# Substitutions in a nanobody against Cas2

The surface this nanobody covers on Cas2, a CRISPR-associated endoribonuclease from Pseudomonadota, spans a largely polar helical face, neighbouring strands and a loop rich in hydrophobic side chains.

Target sequence: MNLYSKYLVCYDIENNKTRTKFFEKMKDFGLQPIQKSVFYGFLNQAEFNSVRKLAFELLAASNDKCIFMKCNISPEEFKQQFIGYDNFIFLEPDGYETI

Starting nanobody: QLQLVETGGGLVKPGGSLRLSCVVSGFKIYGNFMAWVRQAPGKELEWVSDILSIAGIKYYADSVKGRFTISTDNAKNTLYLQMSSLKPEDTAVYYCAREAGGGPGEYDYWGQGTQVTVSS

Predicted complex (target, then binder):
């Protein structure tokens, strides 16, 4: 059983090469882009530690910014707060338990 | 082998309609910001519309709002632009592009473009 938490990741990355690398890595971790420079998804503790380490390595010596927010509301409750979205579907990991 | 191929351009009278298609291979459009960008003769590139299908969100330039509709067929990995109420100022080469890293105004892959000409 994997314990997953829900995270919102918001970033402001100026350099195109760095931004593309960050974007692809976030998708590799199973995070879903939900608008420009915003990802949402489910990470266990090991994945979150890895994502934070990656963000630090890519962005620490720059003017770039990144925020990680642990989200306690359910995905369905979160979706109720969406404006301007059509047919949105969350990508959820198999066999997970959220906190 | 990344490839974006636009089709559907042509000559049309003012007030007419066209549907542009962009068939993509080498990556899935579903998880990427995909855009239509156009260039009129002697003008700079102009962003027209973009879409993030996985999130169900779409954006339009003010000049095309209410006349153009962006959409995708994710099973065919194809991006569309339905253009209606066409005006002479819509005359341009239209490019399908992928936005680099979900950021504004930068594109890392382009099609070769399709010509749209709106003329009496």
């Amino acid at each position: 059983m994997n314990l997953y938490s829900k995270y919102l990741v918001c970033y402001d990355i100026e350099n195109n090469k760095t931004r593309t690398k960050f974007f692809e890595k976030m998708k590799d971790f199973g995070l879903q882009p939900i608008q420009k420079s915003v990802f949402y998804g489910f990470l266990n503790q090991a994945e979150f530690n890895s994502v934070r380490k990656l963000a630090f390595e890519l962005l620490a010596a720059s003017n770039d910014k990144c925020i990680f927010m642990k989200c306690n509301i359910s995905p369905e409750e979160f979706k109720q707060q969406f404006i301007g979205y059509d047919n949105f579907i969350f990508l959820e990991p198999d066999g997970y338990e959220t906190i | 082998q990344l490839q974006l191929v636009e089709t559907g351009g042509g000559l049309v009278k003012p007030g007419g309609s066209l549907r542009l298609s962009c068939v993509v291979s080498g990556f899935k459009i579903y998880g990427n910001f995909m855009a239509w960008v156009r260039q009129a003769p002697g003008k700079e590139l102009e962003w027209v519309s973009d879409i993030l299908s996985i999130a169900g969100i779409k954006y339009y330039a003010d000049s095309v709002k209410g006349r153009f509709t962006i959409s995708t067929d994710n099973a065919k990995n194809t991006l569309y632009l339905q253009m209606s109420s066409l005006k002479p100022e819509d005359t341009a080469v239209y490019y399908c592009a992928r936005e680099a890293g979900g950021g504004p105004g930068e594109y890392d892959y382009w099609g070769q473009g399709t010509q749209v000409t709106v003329s009496s």

Numbering is sequential along each chain, not an antibody scheme. All structures and binding changes here are computed rather than measured.

Initially, the binder's CDR1 meets target K27, Q35 and K36. CDR2 lies along target Q32 to I34 and the loop around Y85, while CDR3 reaches target Y11, N16 and R19. Binder D50 and E99 both form salt bridges with target K36. Each candidate is compared with the current lead, the best design so far.

## G to F at position 102

Following G to F at position 102, predicted binding is sharply reduced. Binder G102, in CDR3, only grazes target F23, K36 and S37. With phenylalanine, the nanobody cannot be placed reliably, which suggests too little room for a ring.

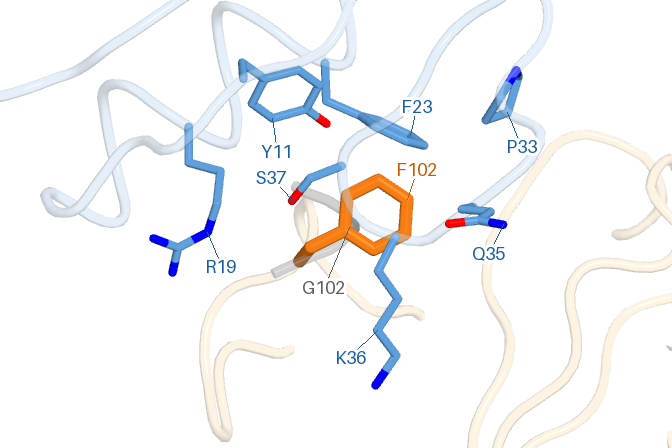
G to F at position 102, with the old residue gray, the new orange and target residues, including F23, K36 and S37, blue. These views use one predicted model apiece and draw its polar contacts as dashes; the text counts only contacts that most of the models share.

## G to S at position 103, P to K at position 104

Introducing G to S at position 103 and P to K at position 104 raises predicted affinity. Binder S103 hydrogen bonds to target R19, which glycine only brushed, and K104 lightly touches target K36, where proline had no steady contact. Binder F33 gains packing against target F23, although binder A100 and G101 lose backbone hydrogen bonds. Either substitution could explain the gain, and both enter the current lead.

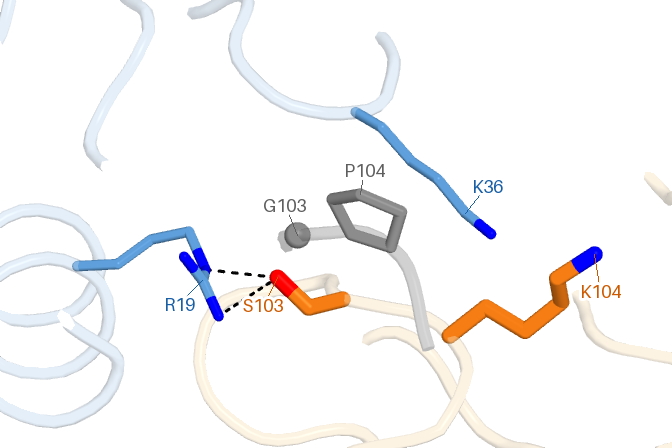
G to S at position 103 and P to K at position 104, with target R19 and K36.

## A to G at position 55, G to F at position 102

If A to G at position 55 and G to F at position 102 are applied, binding is expected to fall steeply. In the current lead, A55 nestles against target I34, Y85 and F88, while G102 skims target F23 and K36. The candidate has no dependable pose, and its phenylalanine, already damaging alone, may be sufficient cause.

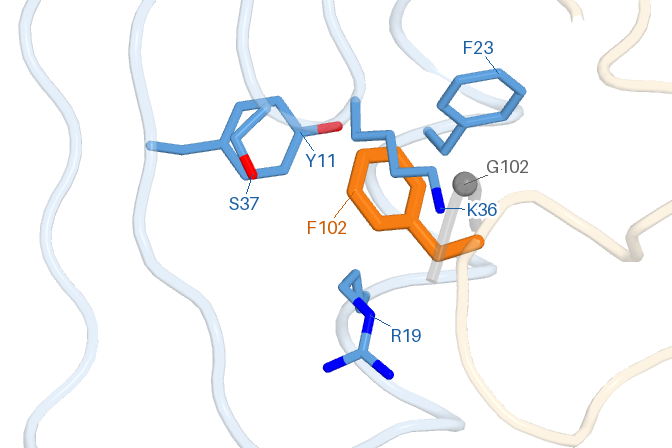
G to F at position 102, with target Y11, R19, F23, K36 and S37.

## Y to H at position 59, R to Y at position 98

When Y to H at position 59 and R to Y at position 98 are introduced, modelled binding declines severely. Binder Y59 and R98 make only glancing contact with target K36 and E24, respectively. The candidate's placement becomes uncertain, a loss those light contacts do not explain.

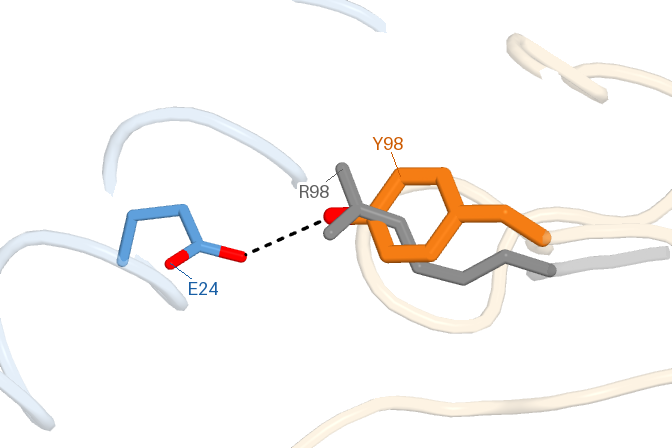
R to Y at position 98, with target E24.

## L to N at position 52, I to R at position 57

The variant with L to N at position 52 and I to R at position 57 is predicted to bind far more weakly than the current lead. Binder L52 rests on target P33 and I34, and binder I57 on target Y85. No convincing complex emerges with the replacements, plausibly because polar and charged groups suit this hydrophobic patch poorly.

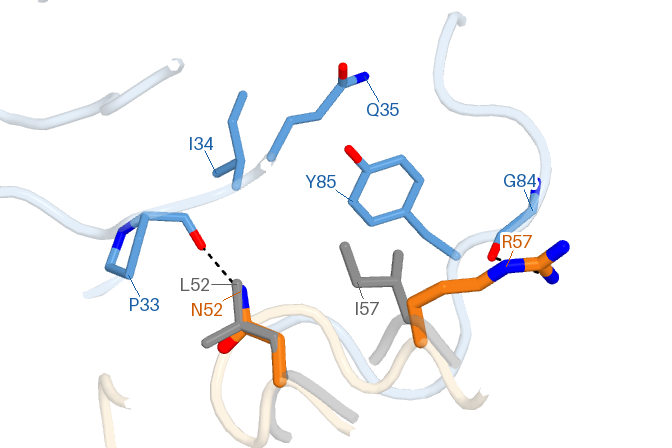
L to N at position 52 and I to R at position 57, with target P33, I34 and Y85.

## F to Q at position 33

Following F to Q at position 33, computed binding is greatly reduced. Binder F33 lies against target F23, Q35 and K36, whereas the glutamine candidate has no trustworthy pose. A flexible amide probably cannot replace the ring's broad nonpolar face.

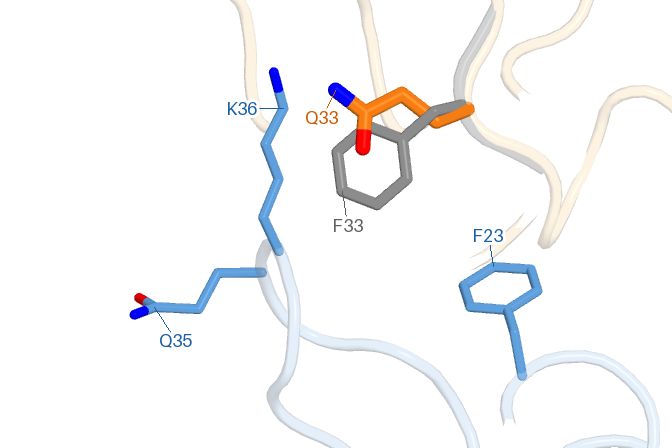
F to Q at position 33, laid onto the earlier design's pose, with target F23, Q35 and K36.

## E to H at position 106

Introducing E to H at position 106 keeps predicted affinity about the same. Both residues hydrogen bond to target N16 and pack against it, so the negative charge seems dispensable. Binder S103 adds packing on target R19 without evident benefit, and the current lead retains E106.

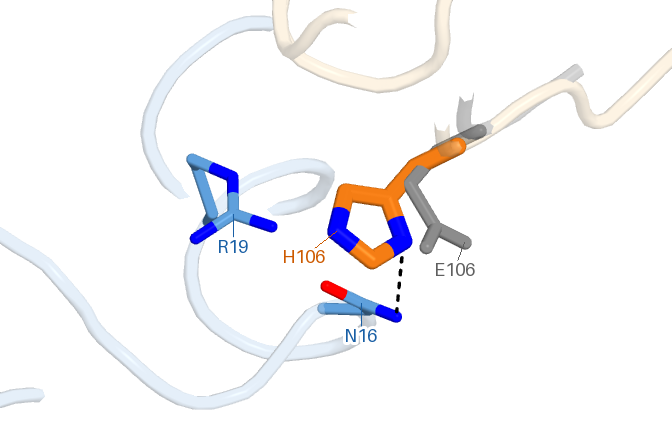
E to H at position 106, with target N16 and R19.

## I to T at positions 54 and 57

If I to T is applied at both positions 54 and 57, binding is expected to go down. Binder I54 packs against target Q32, P33 and L91, and binder I57 against target Y85. The threonines instead hydrogen bond to the target backbone at P33 and I34. Binder G102 gains a bond to target K36, but binder G56 loses its backbone pairing with target D86. The new polar contacts apparently do not repay these losses.

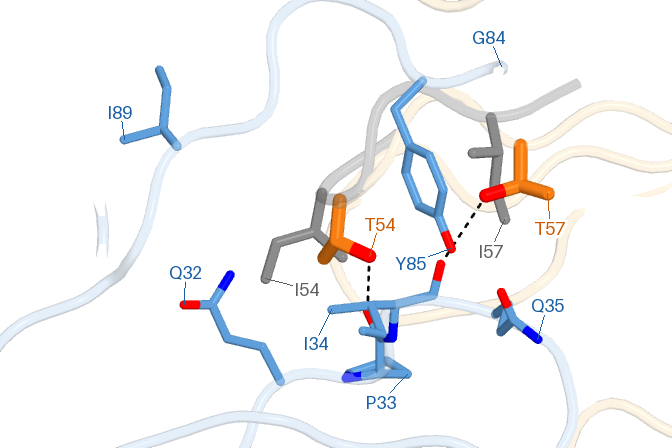
I to T at positions 54 and 57, with target Q32, P33, I34 and Y85.

## E to L at position 99

When E to L at position 99 is introduced into the current lead, predicted binding improves. A salt bridge with target K36 gives way to packing on the same lysine. Leucine may suit the lysine's hydrocarbon stem while costing less to remove from water than glutamate. Binder A100 and G101 regain backbone hydrogen bonds to target R19 and Y11, while binder S103 loses its bond to that arginine. L99 is carried forward.

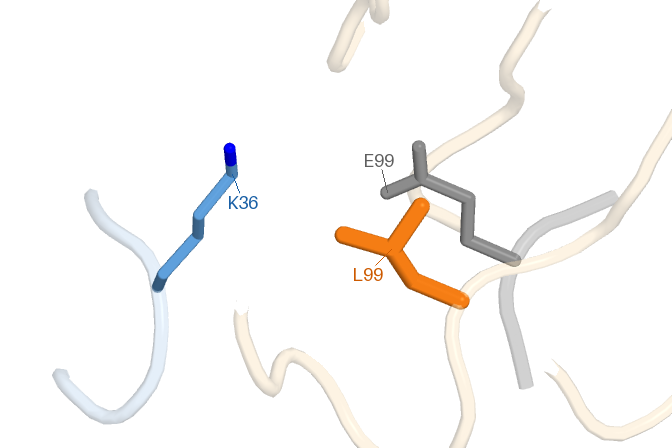
E to L at position 99, with target K36.

## G to W at position 102

The variant with G to W at position 102 is a much weaker predicted binder than the current lead. Binder G102 now makes a backbone-to-backbone hydrogen bond with target S37, and tryptophan leaves no reliable arrangement. As with phenylalanine, bulk probably blocks the loop's close approach.

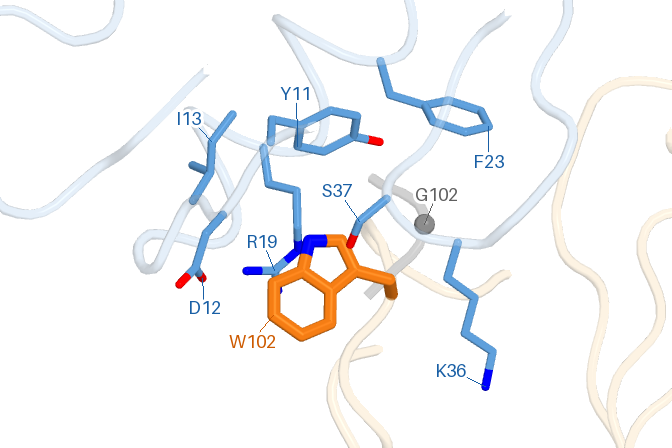
G to W at position 102, with target Y11, F23, K36 and S37.

## F to Y at position 33

Following F to Y at position 33, modelled binding is reduced. Tyrosine keeps the packing on target Q35 and K36 and hydrogen bonds to the latter's backbone, but no longer packs against target F23. Elsewhere, a bond to target S37 appears and one to target T20 disappears. Accommodating the hydroxyl may draw the ring from its preferred seat.

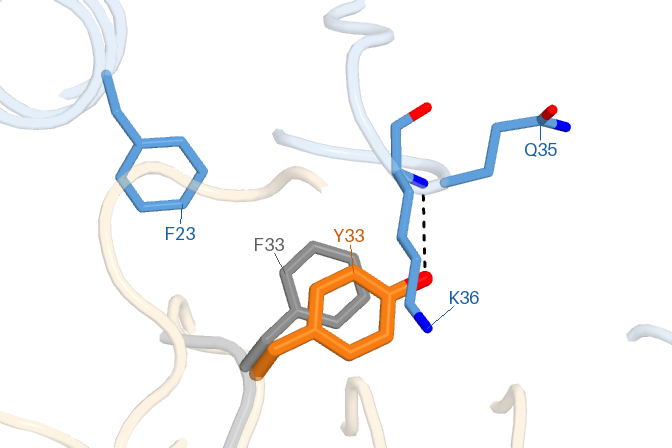
F to Y at position 33, with target F23, Q35 and K36.

## G to E at position 31, N to V at position 32

Introducing G to E at position 31 and N to V at position 32 lowers predicted affinity. Both original residues hydrogen bond to target K27. Binder E31 merely brushes that lysine despite its opposite charge, and V32 packs on target F23 as binder F33 loses that contact. A salt bridge from binder R98 to target E24 also goes, so the cost may be spread over several contacts.

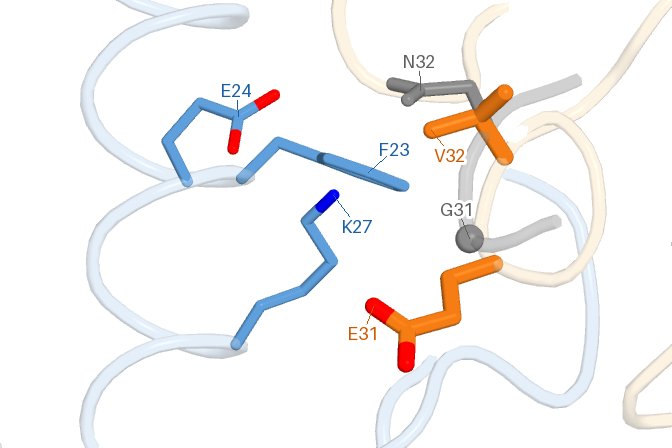
G to E at position 31 and N to V at position 32, with target F23, E24 and K27.

## G to L at position 31

If G to L at position 31 is applied, binding is predicted to go up. Glycine's backbone hydrogen bond to target K27 is replaced by light contacts with target F23, K27, P33 and L91. The benefit may be indirect: binder I54 trades some packing for a backbone pairing with target I89, and binder S103 recovers its bond to target R19. This candidate becomes the current lead.

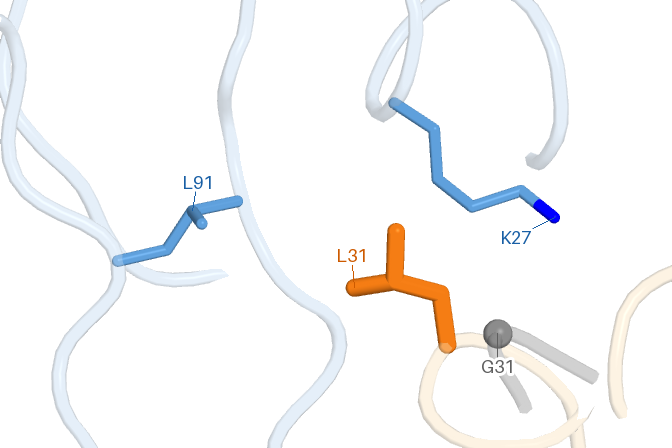
G to L at position 31, with target K27 and L91.

## I to G at position 54

When I to G at position 54 is introduced, computed binding declines. Isoleucine packs against target Q32 and I89 and pairs with the latter's backbone, while glycine offers only a backbone hydrogen bond to Q32. As the threonine candidate also suggests, a hydrophobic side chain seems useful here.

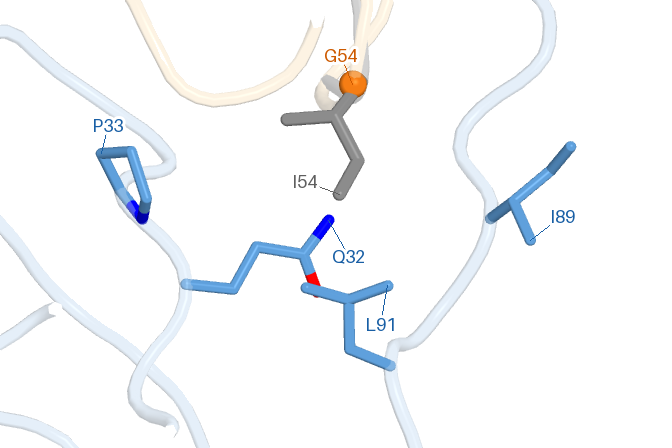
I to G at position 54, with target Q32, P33, I89 and L91.

## G to T at position 101

The variant with G to T at position 101 is expected to bind far more weakly than the current lead. Glycine sits lightly among target Y11, R19, T20, F23 and K36. Threonine hydrogen bonds to target R19 and packs on it and T20. These added contacts do not explain the loss; perhaps the loop needs glycine's backbone freedom.

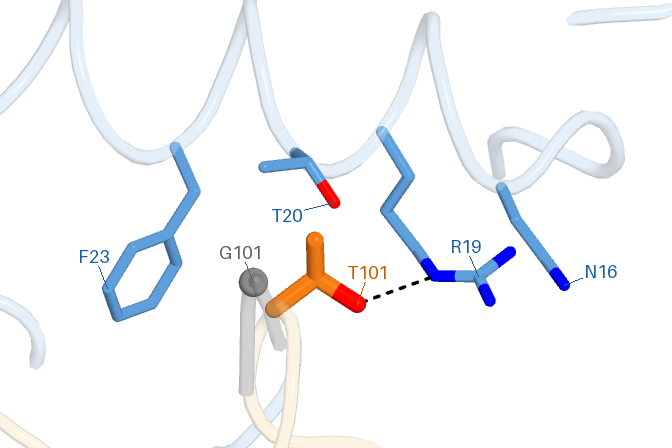
G to T at position 101, with target N16, R19, T20 and F23.

## A to G at position 55, I to R at position 57

Following A to G at position 55 and I to R at position 57, predicted binding is strongly reduced. Alanine's packing on target I34, Y85 and F88 dwindles to faint loop contacts, while arginine, like isoleucine, lies against target Y85. The missing methyl group, the added charge or both could be responsible, since neither substitution is tested alone.

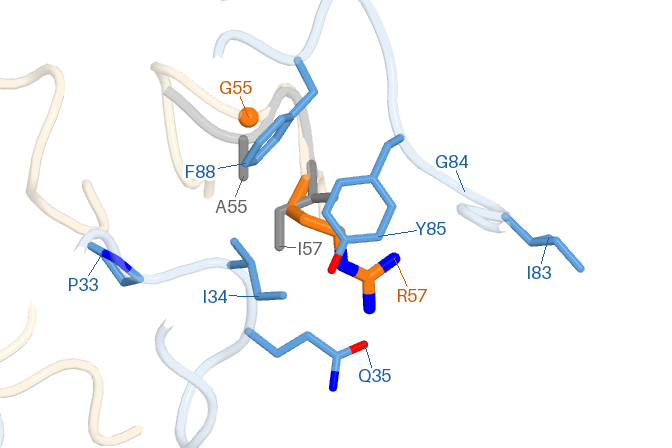
A to G at position 55 and I to R at position 57, with target I34, Y85 and F88.

## A to L at position 55

Introducing A to L at position 55 greatly lowers modelled affinity. Leucine keeps alanine's packing partners, reaches target F90 and adds backbone hydrogen bonds with target D86 and N87. The contacts alone do not account for the result, though fitting a larger side chain may strain the loops.

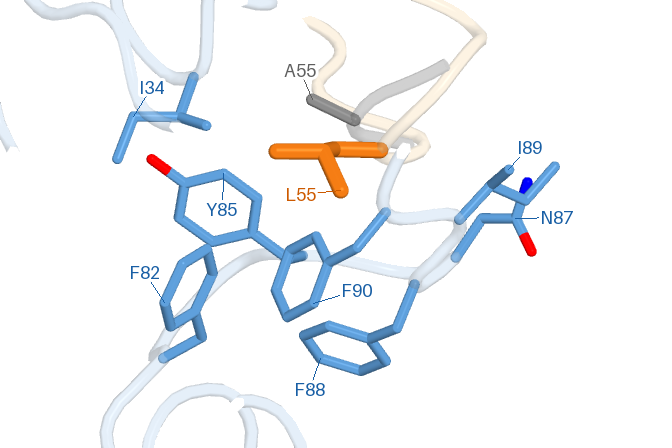
A to L at position 55, with target I34, Y85, F88 and F90.

## L to W at position 31

If L to W at position 31 is applied, binding is expected to drop sharply. Tryptophan presses on target K27, P33 and L91, which leucine only skims. Binder I54 regains packing but loses its backbone pairing with target I89, and binder S103 loses its bond to target R19. The large ring may shift the nanobody into a less favorable fit.

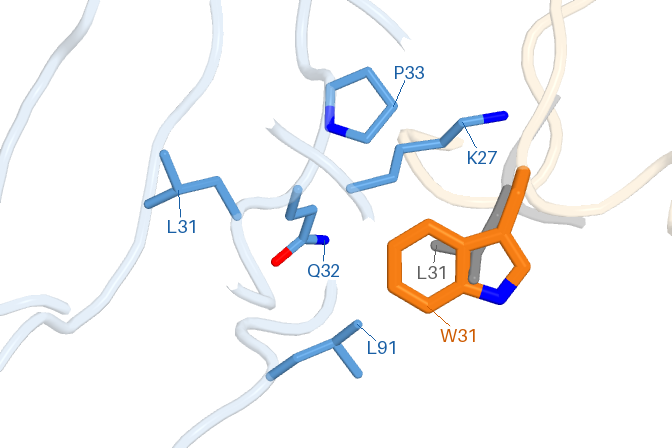
L to W at binder position 31, with the target's K27, L31, Q32, P33 and L91.

## The final design and what this surface favors

The best design carries G to L at position 31, E to L at position 99, G to S at position 103 and P to K at position 104. It is predicted to bind far better than the starting nanobody, with a confidently modelled interface.

Final sequence: QLQLVETGGGLVKPGGSLRLSCVVSGFKIYLNFMAWVRQAPGKELEWVSDILSIAGIKYYADSVKGRFTISTDNAKNTLYLQMSSLKPEDTAVYYCARLAGGSKGEYDYWGQGTQVTVSS

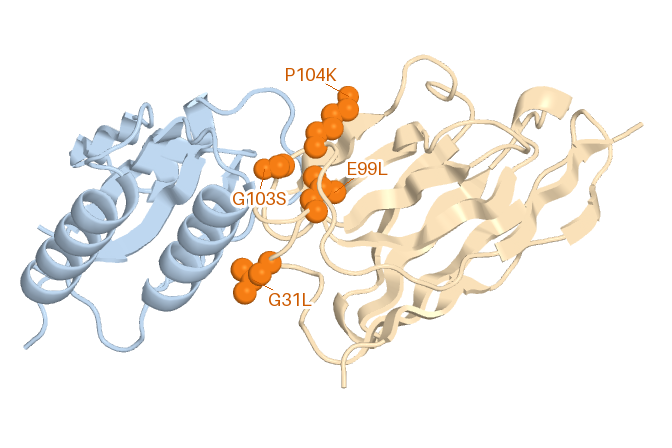
The final complex, with the target pale blue, the binder pale orange and side chains that differ from the start as orange spheres.

The predictions favor a closely fitted hydrophobic core: binder F33 against target F23, Q35 and K36, and binder L52, I54, A55 and I57 along the strand and loop around target I34 and Y85. Leucine is preferred to glutamate at binder position 99, and to glycine or tryptophan at position 31.

Polar contacts surround this core. Binder N32, S103 and E106 hydrogen bond to target K27, R19 and N16, respectively, with histidine also tolerated at 106. Binder D50 and R98 form salt bridges with target K36 and E24, although R98 also lies near the like charge of target K27. The backbones of binder I54 and G56 pair with target I89 and D86.

The predictions favor keeping glycine at binder positions 101 and 102, and avoiding extra bulk at 55 or polar replacements in the core. On this surface, additional contacts appear to help only when they preserve the surrounding fit.